# Substitutions in a nanobody designed against FlhE

The target was the flagellar protein FlhE from Enterobacteriaceae.

Target sequence: MKRKSILLALSGLMFISSSAFATGGTSVGSMLAPSISVKNQWYNKAFPVTAGTPSTGKVGMVYYTWTYSYYPAGMQVYLCYNSGNTCMDVSNARSGNVDFTPYNIAPNQPISLYARVNGTGKMLTANGQSSQVIVNYTFNQ

Starting nanobody (the binder), numbered sequentially along the chain: QVQLVESGGGLVQAGGSLRLSCAASGSISSNNFMGWYRQAPGKQRELVAAILSDRFIVYADSVKGRFTLSRDNAKNTVYLQMNSLKPEDTAVYYCNVASTPSYWGQGTQVTVSS

All structures and effects reported here were computed by prediction rather than measured.

## 1. F56G

In the starting nanobody, which served as the first parent sequence, CDR2 residue F56 packed against target strand residues S95 and G96. Replacing it with glycine greatly reduced predicted target engagement, and the substitution was dropped. The model could not place the variant reliably. Glycine has no side chain to cover this patch, so lost packing was a likely cause.

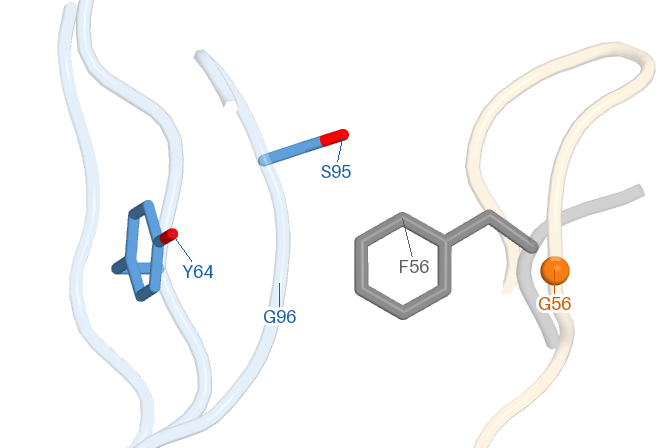
Binder substitution F56G, laid onto the parent pose near target Y64, S95 and G96, with the old side chain in gray, the new residue in orange and target residues in blue. The close-ups each come from a single predicted structure, whose polar contacts are dashed; only those that persist from model to model count as bonds in the text.

## 2. F33I and V58A

Binder F33 (CDR1) lay against target T65, Q132 and I134 and made a backbone hydrogen bond to Q132, while binder V58 (CDR2) rested on target Y63. On this prediction, F33I with V58A would leave binding about the same, so the parent sequence was kept.

The pose shifted. Binder I33 kept the Q132 and I134 contacts but exchanged target T65 for V28, and binder A58 met target T26. Binder L52 gained target Y63 and Y64, binder F56 traded target S95 for N97, and binder A98 and T100 lost their packing on target Q132 and M31, respectively. The gains may have offset the losses.

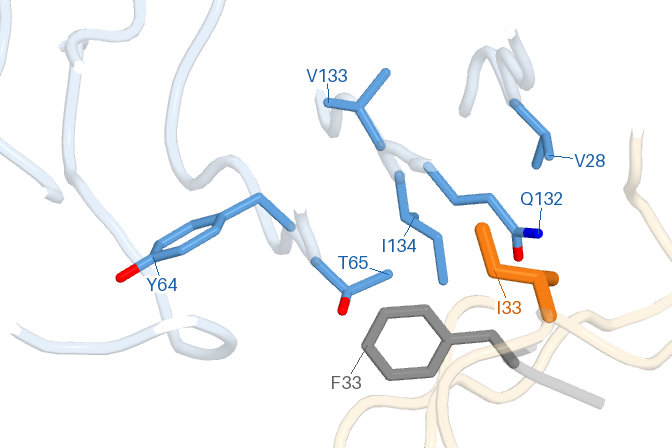
Binder substitution F33I with target V28, Y64, T65, Q132, V133 and I134.

## 3. A98R

Binder A98 (CDR3) packed on target Q132 and made backbone hydrogen bonds to target S30 and Q132. Predicted binding worsened sharply with A98R, which was discarded. No dependable complex emerged, possibly because the long, charged arginine did not fit where alanine had sat close to the target strands.

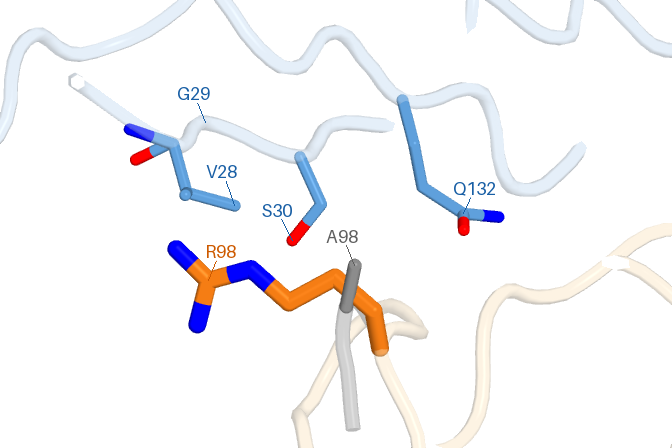
Binder substitution A98R with target V28, G29, S30 and Q132.

## 4. F33L and N96L

This design changed binder F33, which contacted target T65, Q132 and I134, and binder N96 (CDR3), which only grazed target V28. The pair was predicted to be detrimental and was not retained. Its position on the target was uncertain. Leucine may have covered the site less well than the flat phenylalanine ring, but N96L could equally have been responsible.

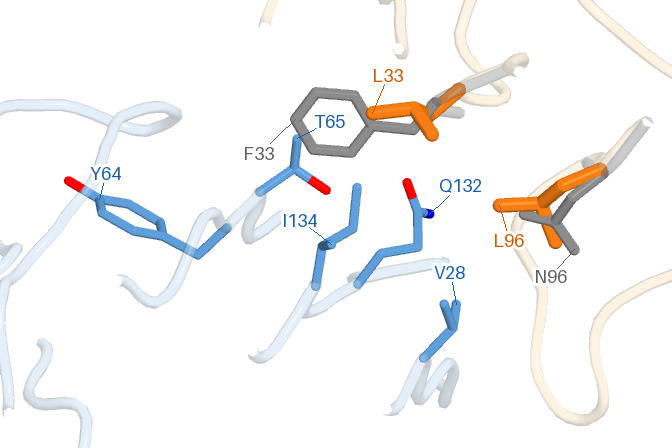
Binder substitutions F33L and N96L, laid onto the parent pose near target V28, Y64, T65, Q132 and I134.

## 5. F56Y and N96R

F56Y added a hydroxyl to the binder ring lying on target S95 and G96, and N96R placed a positive charge at the binder position that brushed target V28. The modelled interface was worse than that of the parent sequence, which remained in place. No trustworthy pose was obtained. Either the hydroxyl or a charge beside nonpolar V28 could have been unfavorable.

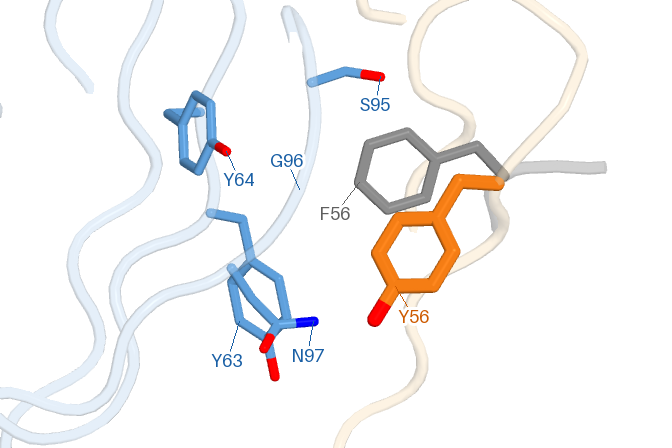
Binder substitution F56Y, laid onto the parent pose near target Y63, Y64, S95, G96 and N97.

## 6. A50Q

Binder A50 (CDR2), which made only marginal contact with target I134, was changed to glutamine. The variant was predicted to bind far worse and was set aside. The model found no convincing arrangement for it. A larger, polar side chain may have lacked both room and a hydrogen-bond partner beside hydrophobic I134.

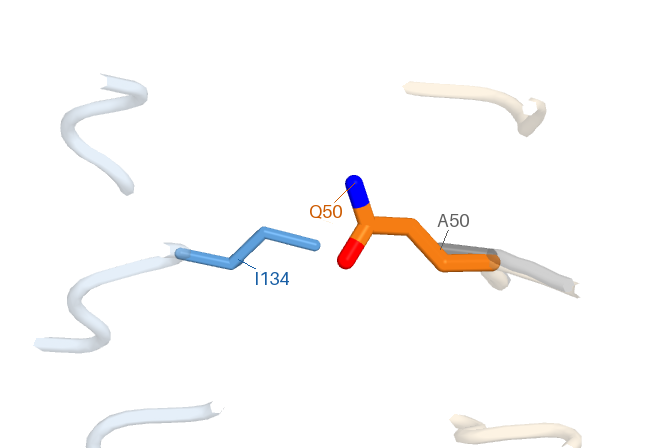
Binder substitution A50Q, laid onto the parent pose near target I134.

## 7. V58M

Binder V58, which rested on target Y63, was replaced with methionine. Predicted target engagement improved greatly, and the variant became the parent sequence. Binder M58 still packed on Y63, and binder framework residue Q44 gained a hydrogen bond to target Y137. The larger nonpolar side chain may have fitted the tyrosine ring more closely and helped seat the nanobody, although the contacts alone did not explain so large a gain.

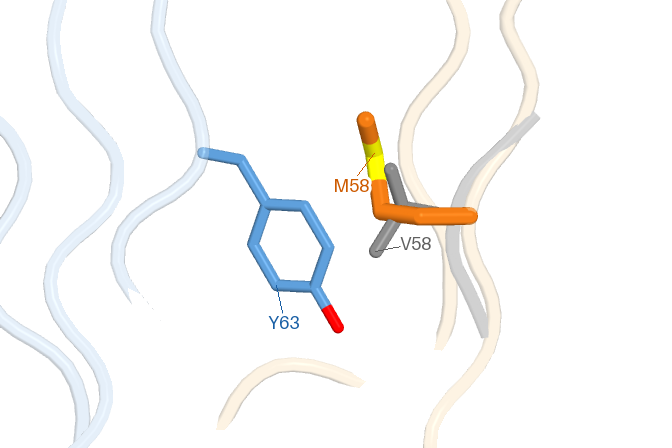
Binder substitution V58M with target Y63.

## 8. F33T

In the new parent sequence, binder F33 contacted target Y64, T65, Q132 and I134 and kept its backbone hydrogen bond to Q132. On this prediction, F33T would make binding much weaker, and it was rejected. The complex could not be modelled with confidence. Threonine was probably too small and polar for this broad patch, whereas the more hydrophobic isoleucine had been tolerated alongside V58A.

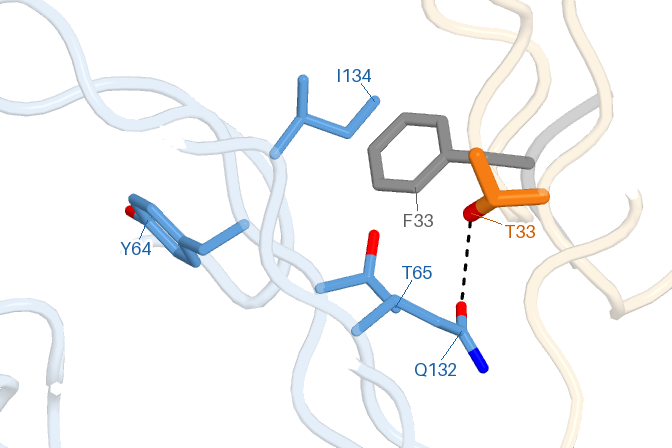
Binder substitution F33T with target Y64, T65, Q132 and I134.

## 9. S99F

Binder S99 (CDR3) contacted the target through a backbone hydrogen bond to target S30. Predicted binding held about level with S99F, and the parent sequence stayed unchanged. Binder F99 kept that bond without adding packing, and binder N32 gained a hydrogen bond to target Q132. The position appeared to act through its main chain, leaving the side chain relatively free.

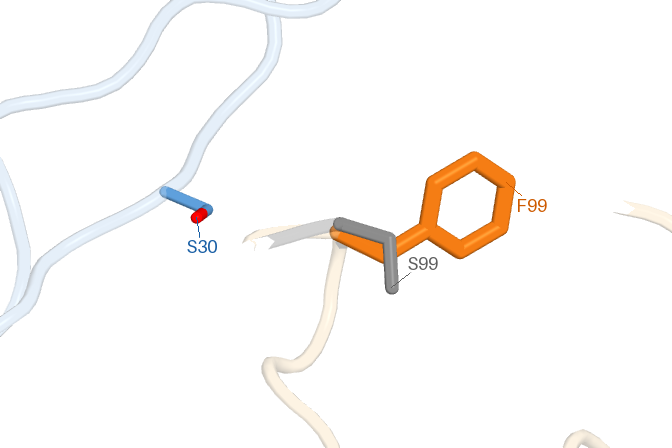
Binder substitution S99F with target S30.

## 10. M58S

This design exchanged binder M58, which lay against target Y63, for serine. The substitution was predicted to be strongly detrimental, so methionine was kept. No reliable pose was found. A short, polar side chain would offer little surface to the tyrosine ring. Alanine had been tolerated in design 2, but together with F33I, in a shifted pose and relative to valine.

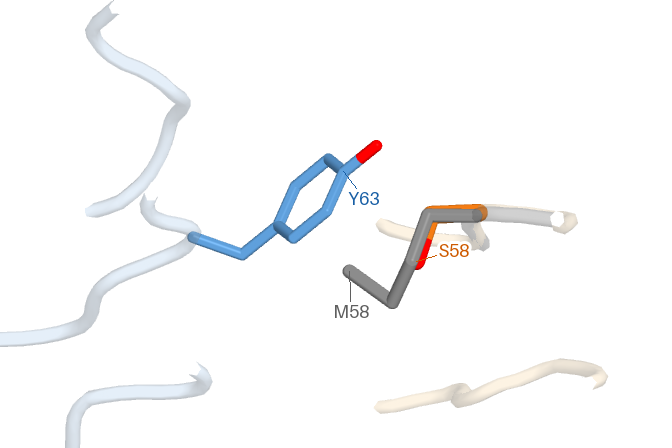
Binder substitution M58S, laid onto the parent pose near target Y63.

## 11. A98Y

Binder A98, which packed on target Q132 in the parent sequence, was changed to tyrosine. The computed interface was far poorer, and the substitution was not carried forward. The model did not settle on a binding position. As with arginine, the side chain was probably too large for the space near target S30 and Q132.

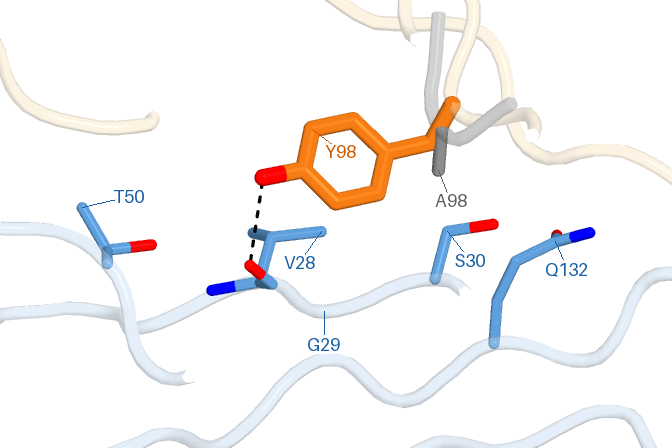
Binder substitution A98Y with target V28, G29, S30, T50 and Q132.

## 12. A98D

A98D put a short, acidic side chain at the same binder position against target Q132. The variant was predicted to bind much worse and was dropped. Its placement was also unresolved. Aspartate is far smaller than arginine or tyrosine, so the cost may instead have come from burying a negative charge without a compensating partner.

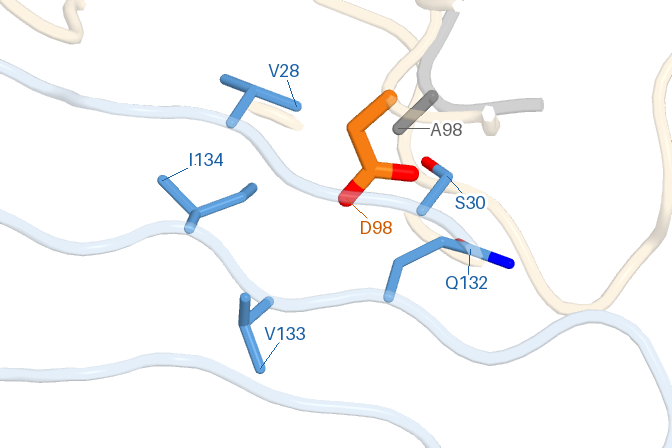
Binder substitution A98D, laid onto the parent pose near target V28, S30, Q132, V133 and I134.

## 13. A98N and P101N

Two CDR3 residues of the binder became asparagine: A98, which packed on target Q132, and P101, which had no consistent target contact. Predicted engagement improved, and the double variant became the parent sequence.

Binder N98 kept the Q132 packing and hydrogen-bonded to target S30, which binder N101 touched lightly. The backbone bond of binder S99 moved from target S30 to S130, the bond from binder T100 to target M31 became a backbone-to-backbone one, and binder F33 gained contact with target Y63. A compact, neutral amide may have suited position 98 where bulk and charge had not, and removing proline may have let the loop adjust. Neither substitution was tested alone, so neither could be given the credit.

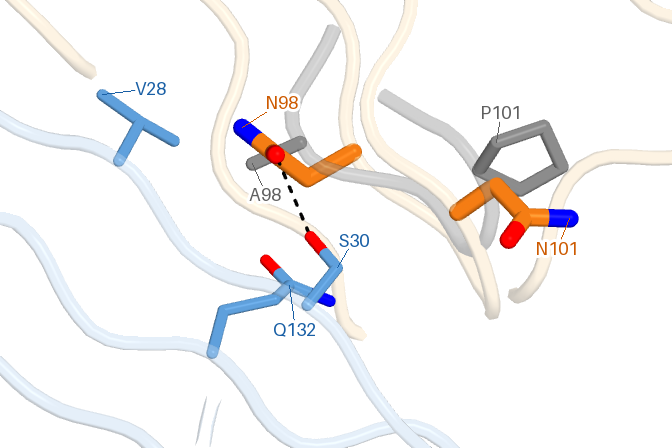
Binder substitutions A98N and P101N with target V28, S30 and Q132.

## 14. S53N

Binder S53 (CDR2), which had no persistent contact with the target, was replaced with asparagine. On this prediction, S53N would make binding far weaker, and serine was retained. The variant had no well-defined pose. The contacts did not explain the result, although the loop carrying binder F56 may have been disturbed.

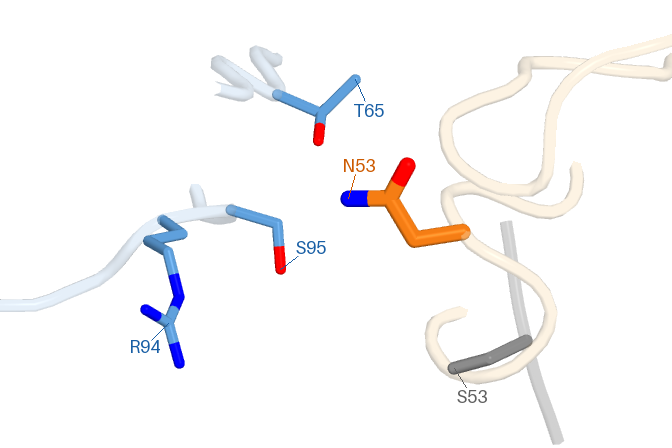
Binder substitution S53N, laid onto the parent pose near target T65, R94 and S95.

## 15. F56Y and T100G

Binder F56 lay on target S95 and G96. Binder T100 (CDR3) packed on target L32, paired its backbone with that of target M31 and made a backbone hydrogen bond to target S130. Predicted binding worsened greatly with F56Y and T100G, and both were discarded. No credible complex was produced. Glycine would remove the L32 packing and could loosen the loop. However, F56Y had also been part of unfavorable design 5 and was never isolated, so the cause remained open.

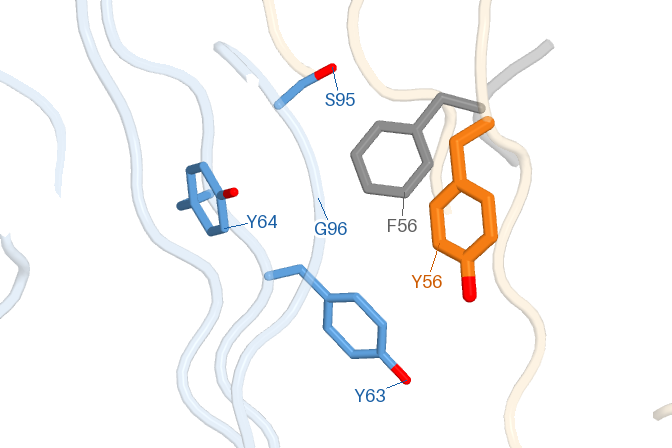
Binder substitution F56Y, laid onto the parent pose near target Y63, Y64, S95 and G96.

## 16. M58I

Binder M58, still resting on target Y63, was changed to isoleucine. The substitution was predicted to be beneficial, and this design became the parent sequence. Binder I58 kept the Y63 packing, while binder F33 lost its own contact with that residue. No new contact accounted for the gain. Isoleucine may have combined more nonpolar surface than valine with less flexibility than methionine.

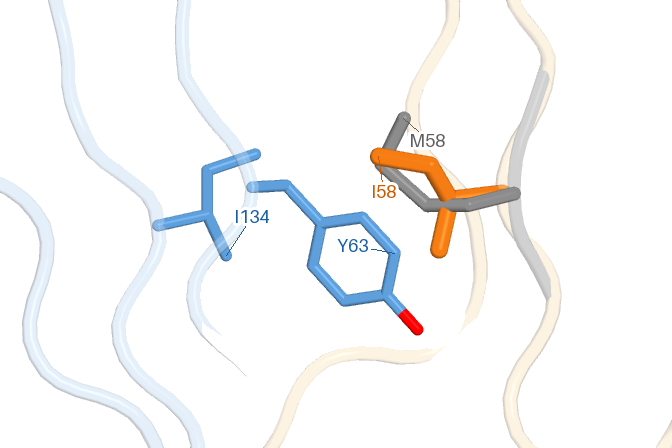
Binder substitution M58I with target Y63 and I134.

## 17. N32D

Binder N32 (CDR1) hydrogen-bonded to target S130 and Q132 and also packed on Q132. With N32D, the modelled interface was worse than that of the parent sequence, which was kept. Binder D32 preserved the hydrogen bonds to both residues but lost the packing. That loss, or the cost of holding a charge between neutral partners, may have weakened the interface.

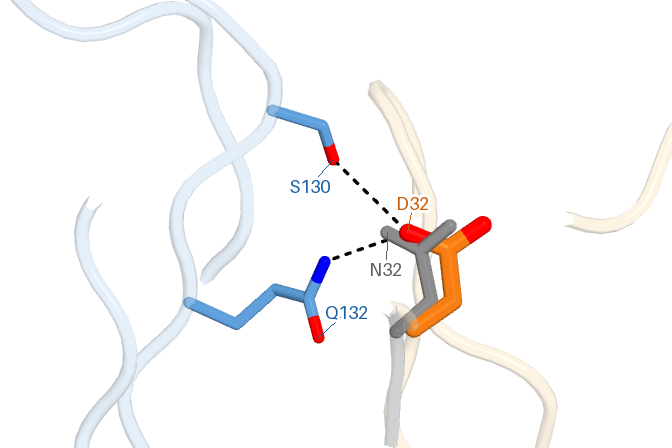
Binder substitution N32D with target S130 and Q132.

## Final design

Design 16 was the best overall. It differed from the starting nanobody by V58I, A98N and P101N, was predicted to bind far better, and had a confidently modelled interface.

Final sequence: QVQLVESGGGLVQAGGSLRLSCAASGSISSNNFMGWYRQAPGKQRELVAAILSDRFIIYADSVKGRFTLSRDNAKNTVYLQMNSLKPEDTAVYYCNVNSTNSYWGQGTQVTVSS

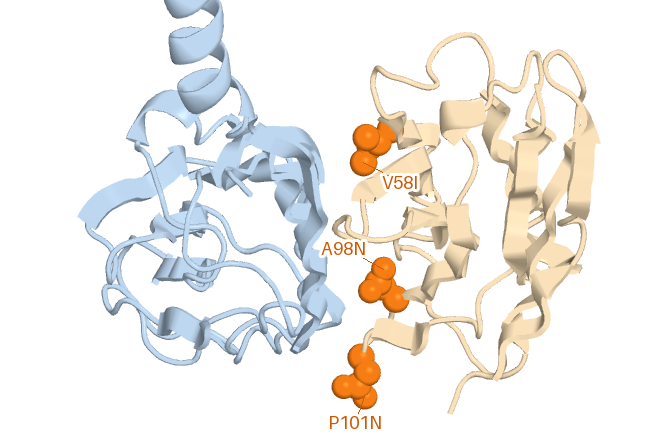
The final complex, with the target in pale blue, the binder in pale orange and the side chains that differ from the start as orange spheres.

## What the predictions favored

The predictions favored hydrophobic coverage of the target's strands: binder F33 over target Y64, T65, Q132 and I134, binder F56 over target S95 and G96, and a sizeable aliphatic residue at binder position 58, preferably isoleucine, against target Y63.

Near target S30, S130 and Q132, they favored compact, neutral hydrogen-bonding side chains, namely binder N32 and N98, the latter tested only with N101. Binder S99 and T100 supplied backbone bonds to target S130 and M31, and position 99 tolerated phenylalanine in an earlier parent sequence.

Several contacting binder residues were never varied, so their preferences remained unknown. Binder Y37, R45, L47 and W104 engaged target T26 or V28, binder Q44 met target Y137 and F139, and binder L52 rested on target T65.

On the binder, the predictions argued against glycine at 56, small polar residues at 33 and 58, aspartate at 32, and bulk or charge at 98. They also disfavored A50Q and S53N, even though the original residues made little or no contact with the target.